Biochemist: The target is the PadR N-terminal domain-containing transcription regulator from Candidatus Izimaplasma: MKQFTKQIKKGLLELVILKLLNDEDLYGYSLIQKVKEKSNNSLDIKDGTLYPILYRLEDSNMIESYWEQIDTTRSKPRKYYKITDNGKTGLNDMLDEYLEISKGINLILNSEVNNNDL

The starting design is a 73-residue minibinder: SKLEELEEAAKEEVDDRFQFAKSSDAEDPEASFERVRKLAEEGLKTFPDEPDAVAFFESKLKETDEKLKELSQ

Here is the predicted structure of the unmutated complex.
């Protein structure tokens, strides 16, 4: 895996996961599948990437968790994650910051070094 | 059993969160260790009659309190 790709994903995956949790409560495996599905297979994350993000979001009170009420037909309990009101505010702030930074980056990336059309 | 699966899941979560709190991925280590403490305390409440679980969560509480004292220095 390219080092640059790894660095880009680290900052943006918190935003992505928080956005998905704003849409519905999800558990670990379903989060991984939703990221892959909604990104059209562009983002394929693993437990080692996911859980540090969830823990940081919980530590900052942007999400909370709860155990699924155990069904007699399922042996392993599932821990669901839910966005909090603080998380919804944080998501809106993160989206605004992302859009502003992305706009600035695109201005630079689309500029011509040798543009003589003045 | 379902209770045994929940106990295993709770122990694994406490271990994972303790390692996370120690790692550079924890942006607020004090908050992270406080959450480990809370989870271990919940484990003791949930599994009070399981000797191995009690020993596990009590050990994690001790380790976590030591880390919190180190961070307060």
């Amino acid at each position: 895996m390219k080092q640059f790709t790894k660095q880009i994903k680290k900052g943006l995956l918190e935003l992505v996961i928080l956005k998905l949790l704003n849409d519905e409560d999800l558990y670990g495996y379903s989060l991984i599948q939703k990221v892959k599905e909604k990104s059209n297979n562009s983002l394929d994350i693993k437990d080692g990437t996911l859980y540090p993000i969830l823990y940081r979001l919980e530590d900052s009170n942007m999400i909370e968790s709860y155990w699924e009420q155990i069904d007699t037909t399922r042996s392993k309990p599932r821990k669901y994650y839910k966005i909090t009101d603080n998380g919804k505010t944080g998501l809106n702030d993160m989206l605004d910051e992302y859009l502003e930074i992305s706009k600035g980056i695109n201005l630079i990336l689309n500029s011509e070094v040798n543009n003589n059309d003045l | 059993s379902k209770l045994e699966e929940l106990e295993e899941a709770a122990k694994e979560e406490v271990d994972d969160r303790f390692q996370f709190a120690k790692s550079s991925d924890a942006e607020d280590p004090e908050a992270s260790f406080e959450r480990v403490r809370k989870l271990a305390e919940e484990g003791l409440k949930t599994f009070p009659d399981e000797p191995d679980a009690v020993a596990f969560f009590e050990s994690k509480l001790k380790e976590t309190d030591e880390k919190l004292k180190e961070l307060s220095q």

Where do they meet?

Structural biologist: The binder's first helix runs past the target's loop from Ile70 to Pro77, over strand residues Trp67 and Lys79, to a helix bearing Pro52, Tyr55, Arg56, Glu58 and Asp59. The binder's connecting loop and second helix also meet that target helix. All structures and binding outcomes here are computed, not measured.

Biochemist: What does glutamate 5 to valine do, in the binder's first helix?

Structural biologist: The modelled interface is about as good as before. Glutamate rests against the target's Ser75, valine against Thr73, so the charge seems dispensable. The starting design remains the incumbent, the best so far, on which each variant is built.

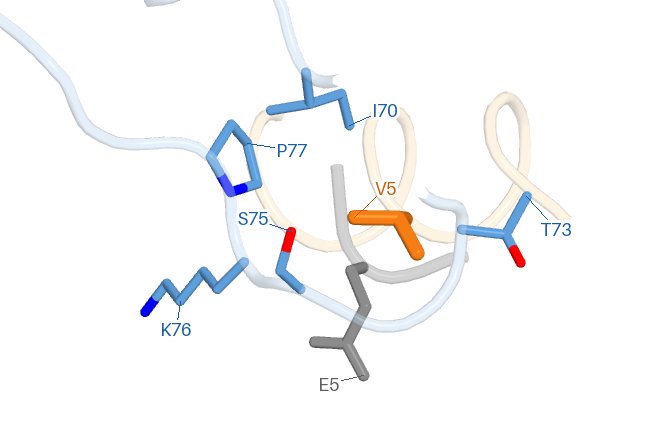
Glutamate 5 to valine near Thr73 and Ser75, with the old side chain gray, the new one orange and target residues blue. The close-ups each come from a single predicted structure, whose polar contacts are dashed; the text follows the consensus of the predictions, so the two can differ.

Biochemist: And leucine 6 to alanine, next door?

Structural biologist: Predicted affinity decreases. Leucine lies against the target's Trp67 and Pro77, whereas alanine only grazes Pro77. A methyl group is probably too short to cover those rings, so leucine stays.

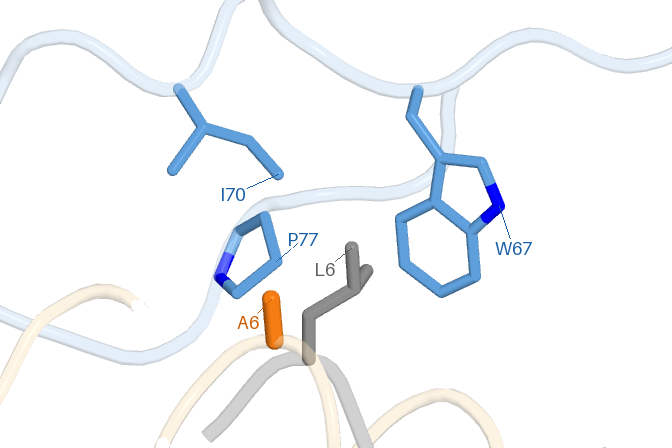
Leucine 6 to alanine beside Trp67, Ile70 and Pro77.

Biochemist: Suppose we combine leucine 6 to tryptophan, aspartate 16 to glutamate, aspartate 25 to tryptophan and arginine 35 to tryptophan?

Structural biologist: That is a far poorer predicted binder, with no reliable placement. Bulky rings replace Leu6, the loop aspartate touching the target's Pro52 and Arg56, and the second-helix arginine paired with its Asp59. Crowding is plausible, but no single replacement can be blamed.

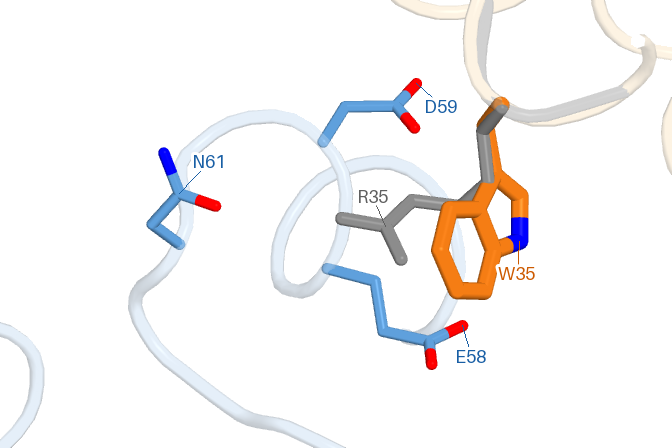
Arginine 35 to tryptophan, overlaid on the earlier pose near Glu58, Asp59 and Asn61.

Biochemist: What about arginine 17 to tyrosine, in the first helix?

Structural biologist: The modelled interface deteriorates sharply, leaving the binding mode uncertain. Arginine lies against the target's Tyr55 and forms salt bridges with Glu58 and Asp59. Tyrosine could offer packing but no positive charge, which those acids probably need.

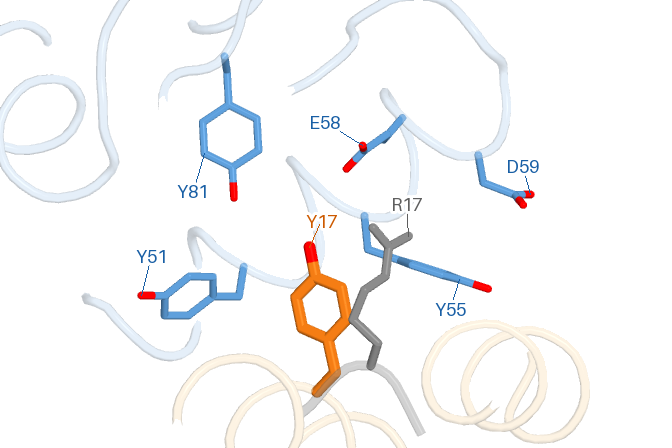
Arginine 17 to tyrosine near Tyr55, Glu58 and Asp59.

Biochemist: And glutamate 13 to lysine, one turn earlier?

Structural biologist: It is far inferior by the score, with no dependable docking. Glutamate forms a salt bridge with the target's Lys79, and reversing the charge presumably turns attraction into repulsion.

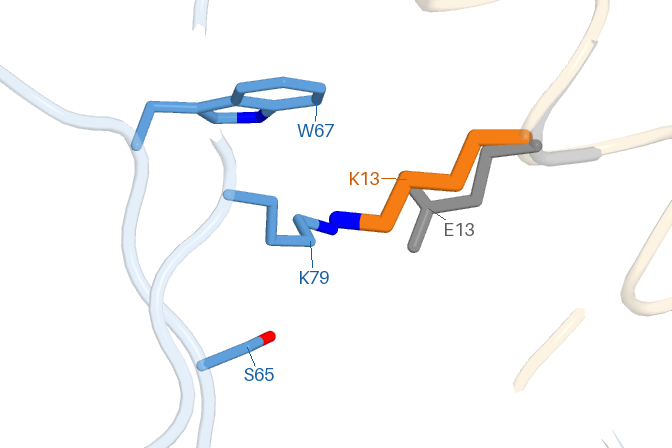
Glutamate 13 to lysine, overlaid on the earlier pose near Trp67 and Lys79.

Biochemist: How does glutamate 5 to serine fare?

Structural biologist: Predicted affinity is essentially unchanged. Serine only brushes the target's Ser75 and Pro77, suggesting that glutamate's contact with Ser75 contributes little. The incumbent stands.

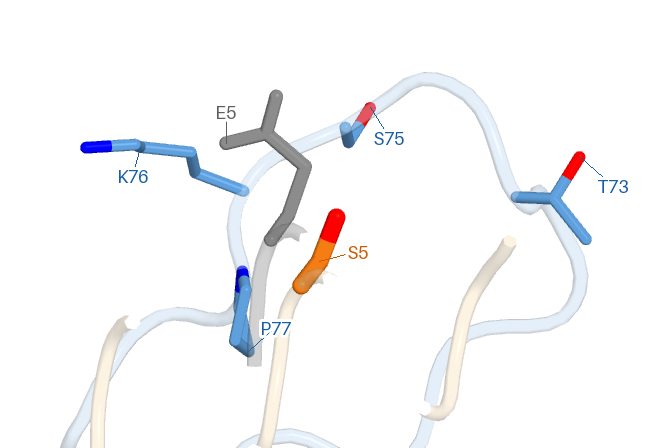
Glutamate 5 to serine beside Ser75 and Pro77.

Biochemist: Take leucine 6 to lysine, alanine 9 to glutamate, arginine 17 to tyrosine and phenylalanine 20 to tyrosine, all in the first helix.

Structural biologist: Predicted affinity decreases steeply, and no convincing complex emerges. Charges replace the nonpolar groups on the target's Trp67, and the ring against its Pro52, Tyr55 and Arg56 gains a hydroxyl. Tyr17 alone has a similar outcome, so the others cannot be judged.

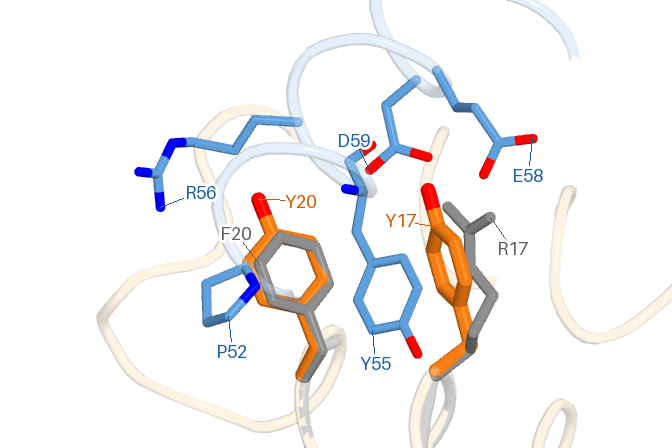
Phenylalanine 20 to tyrosine and arginine 17 to tyrosine, overlaid on the earlier pose near Tyr55, Arg56 and Asp59.

Biochemist: What about lysine 2 to serine, where that helix begins?

Structural biologist: This is a better predicted binder and becomes the incumbent. Lysine touches the target's Ile70 and Thr72, while serine makes no lasting contact, so the contacts don't explain the gain. Perhaps a short, neutral side chain sits more easily beside this lysine- and arginine-bearing loop.

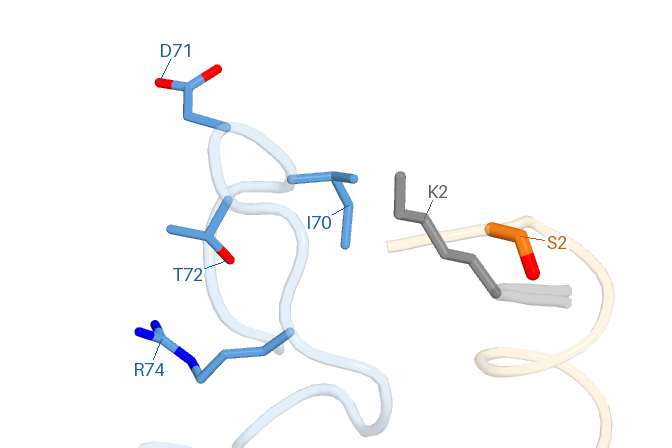
Lysine 2 to serine near Ile70, Thr72 and Arg74.

Biochemist: Now serine 1 to alanine, alanine 10 to isoleucine, glutamate 27 to aspartate and arginine 35 to glutamate?

Structural biologist: The modelled interface deteriorates greatly, and the binder shifts. Terminal Ala1 and helical Ile10 gain contacts with the target's loop and Trp67 respectively, but loop residue 27 trades the target's Arg56 for Thr49. Position 35 leaves Glu58 and Asn61 for Tyr55, and the binder's Glu13 loses Lys79. Repulsion between the new glutamate and the target's acids may contribute, though it isn't isolated.

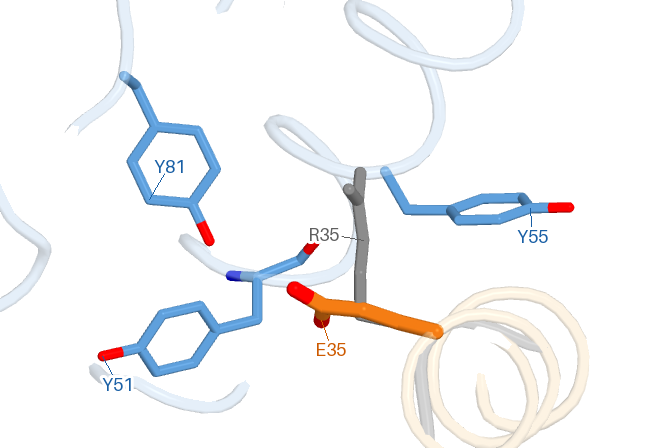
Arginine 35 to glutamate near Tyr51, Tyr55 and Tyr81, with the old binder overlaid on the new pose.

Biochemist: And glutamate 5 to aspartate, alanine 9 to asparagine, arginine 17 to glycine and phenylalanine 20 to arginine?

Structural biologist: The variant is much inferior by the score and has no trustworthy placement. Glycine removes the salt bridges to the target's Glu58 and Asp59 and may loosen the helix, while Arg20 would face the target's like-charged Arg56. Their separate effects are unknown.

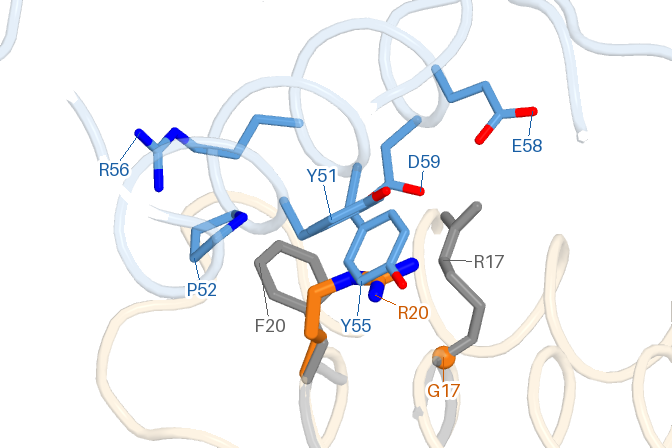
Phenylalanine 20 to arginine and arginine 17 to glycine, overlaid on the earlier pose near Arg56, Glu58 and Asp59.

Biochemist: Consider alanine 10 to isoleucine, glutamate 13 to aspartate, glutamate 27 to asparagine and alanine 31 to valine.

Structural biologist: Predicted affinity increases, and all four pass into the new incumbent. Ile10 and second-helix Val31 sit against the target's Trp67 and Asp59 respectively, which the alanines scarcely reach. Asp13 keeps the Lys79 salt bridge and also touches Trp67. Asn27 gives up a salt bridge to the target's Arg56 but still touches it, and removes a negative charge near the target's Glu14. Fuller packing and less repulsion may both help, but the credit belongs to the set.

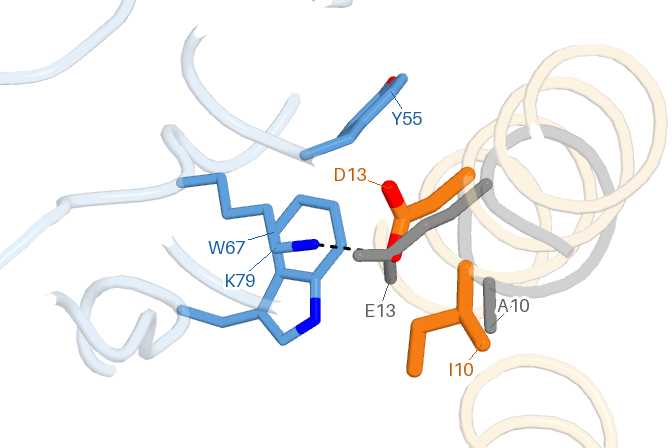
Glutamate 13 to aspartate and alanine 10 to isoleucine near Trp67 and Lys79.

Biochemist: What of glutamate 5 to asparagine, leucine 6 to alanine, arginine 17 to isoleucine and phenylalanine 20 to isoleucine?

Structural biologist: It is a much poorer predicted binder, without a credible docked arrangement. It shortens the side chain on the target's Trp67, removes the charge facing Glu58 and Asp59, and drops the ring beside Tyr55. These losses may compound.

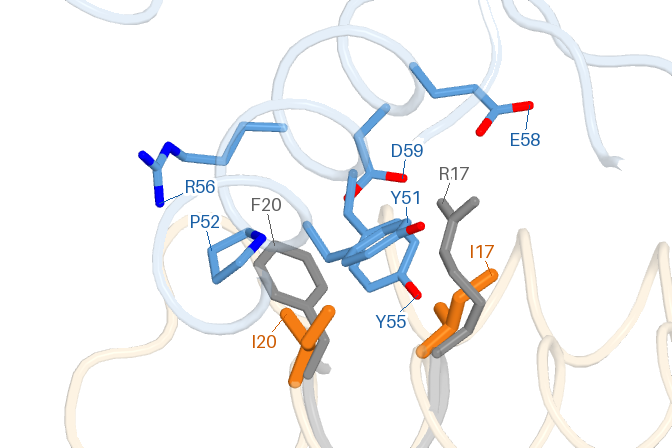
Phenylalanine 20 to isoleucine and arginine 17 to isoleucine, overlaid on the earlier pose near Tyr55, Glu58 and Asp59.

Biochemist: And arginine 17 to leucine by itself?

Structural biologist: Predicted affinity decreases drastically. Leucine still lies against the target's Tyr55 but cannot pair with Glu58 or Asp59. The binder's Arg35 picks up a Glu58 salt bridge while losing hydrogen bonds. Packing at position 17 apparently cannot substitute for charge.

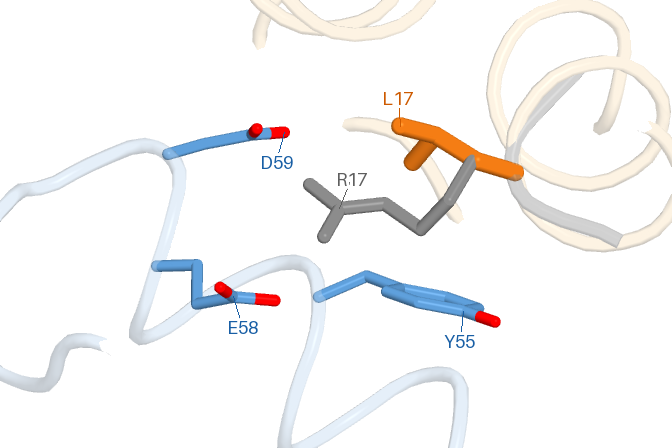
Arginine 17 to leucine beside Tyr55, Glu58 and Asp59.

Biochemist: How about glutamate 5 to tryptophan?

Structural biologist: It ties, roughly, with the incumbent by the score and isn't kept. Tryptophan covers the target's Arg74, Ser75 and Lys76, as glutamate now does, but without the hydrogen bond to Ser75's backbone. The loop seems to accommodate bulk without rewarding it.

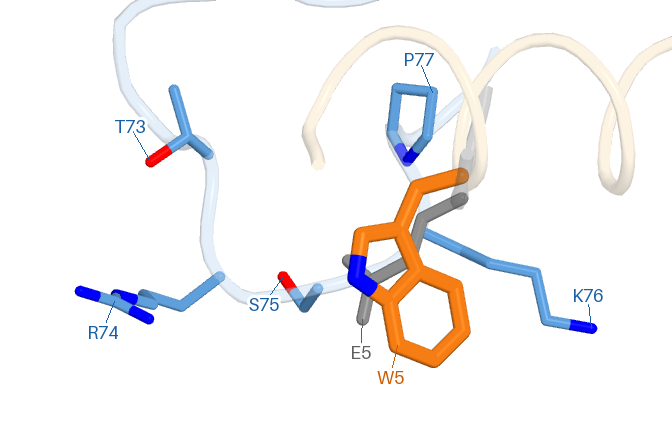
Glutamate 5 to tryptophan against Arg74, Ser75 and Lys76.

Biochemist: Then leucine 3 to tyrosine, alanine 9 to leucine, glutamate 12 to tyrosine and arginine 17 to alanine, along the first helix?

Structural biologist: The modelled interface deteriorates severely. Position 3 still only skims the target's Ile70, and Leu9 keeps Trp67 and Pro77 but loses Lys76. Tyr12 forfeits a salt bridge to Lys76, and Ala17 those to Glu58 and Asp59. Losing arginine could suffice, though the others may contribute.

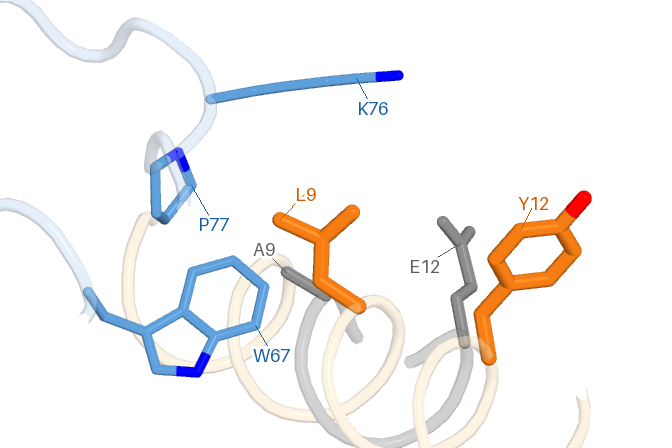
Alanine 9 to leucine and glutamate 12 to tyrosine near Trp67, Lys76 and Pro77.

Biochemist: What does leucine 6 to glutamine do?

Structural biologist: Predicted affinity holds about level, and leucine stays. Glutamine keeps contact with the target's Ile70 but loses Trp67 and Pro77. Its length may serve better than alanine's, or the binder's Ile10 may now compensate on Trp67.

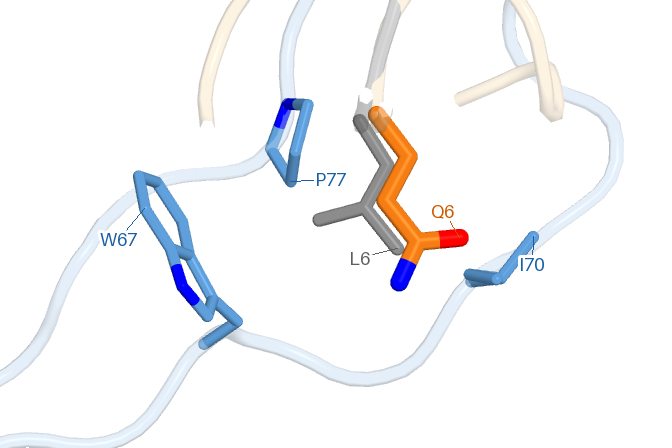
Leucine 6 to glutamine near Trp67, Ile70 and Pro77.

Biochemist: And aspartate 16 to asparagine, aspartate 25 to glutamate, asparagine 27 to arginine and arginine 35 to histidine?

Structural biologist: It is a comparable predicted binder, so the incumbent remains. Position 16 still hardly reaches the target's Tyr55. Glu25 adds a salt bridge to the target's Arg56, while Arg27 pairs with its Glu14 but brings positive charge near Arg56. His35 touches Glu58 yet loses Asp59 and Asn61. Gains and losses may cancel.

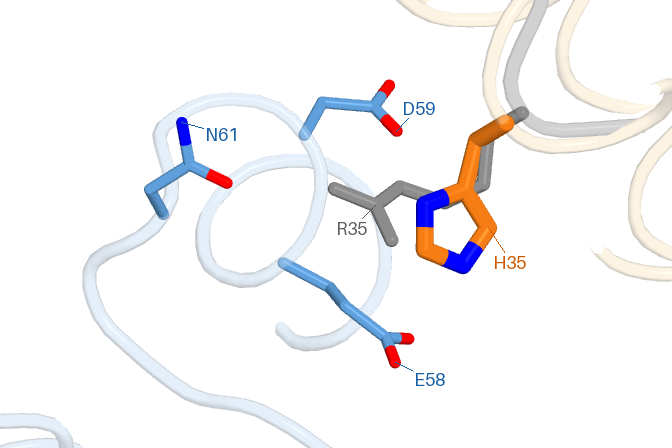
Arginine 35 to histidine near Glu58, Asp59 and Asn61.

Biochemist: What about aspartate 16 to glutamate alone, in the first helix?

Structural biologist: The modelled interface neither improves nor deteriorates appreciably, and aspartate stays. The longer side chain turns a glancing contact with the target's Tyr55 into a hydrogen bond, which may only replace one to water.

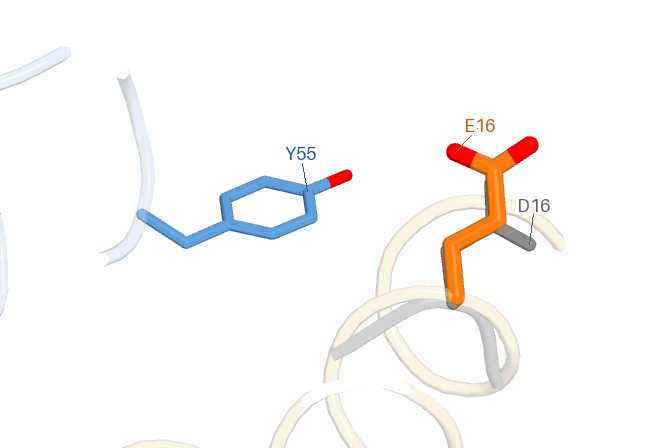
Aspartate 16 to glutamate beside Tyr55.

Biochemist: And arginine 35 to lysine, in the second helix?

Structural biologist: The two are about equal by the score, so arginine stays. Lysine touches the target's Asp59 and keeps the Asn61 hydrogen bond, but loses the salt bridge and the Glu58 contacts. Those appear dispensable here.

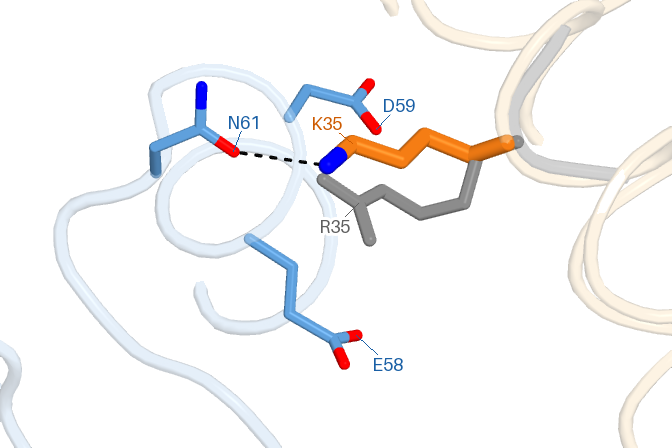
Arginine 35 to lysine near Glu58, Asp59 and Asn61.

Biochemist: Which design comes out best?

Structural biologist: The one carrying Ser2, Ile10, Asp13, Asn27 and Val31. It is a far better predicted binder than the start, with a confidently modelled interface: SSLEELEEAIKEDVDDRFQFAKSSDANDPEVSFERVRKLAEEGLKTFPDEPDAVAFFESKLKETDEKLKELSQ

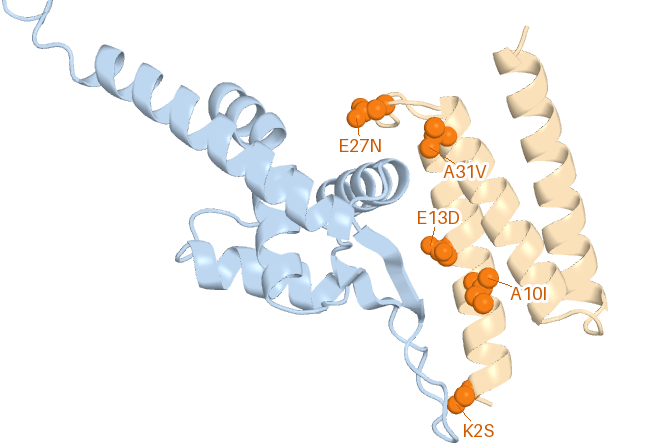
The final complex, target pale blue and binder pale orange, with side chains that differ from the start as orange spheres.

Biochemist: So what does this target want from a binder?

Structural biologist: The predictions favor complementary charges flanked by nonpolar packing. Most clearly, they want arginine at binder position 17 for the target's Glu58 and Asp59, and an acid at 13 for its Lys79.

Around the target's Trp67, the best design places Leu6, Ala9 and Ile10, although glutamine is tolerated at 6. Phe20 covers the target's Pro52, Tyr55 and Arg56, but it only ever changes alongside Arg17, so its importance is inferred from contacts. Serine is favored over lysine at 2, and Asn27 and Val31 are supported as part of a group. Position 5 accepts varied side chains, 16 takes either acid, and 35 takes arginine or lysine.

The predictions argue against an uncharged residue at 17, lysine at 13 and alanine at 6, and, less certainly, against an acid at 35 beside the target's acidic patch.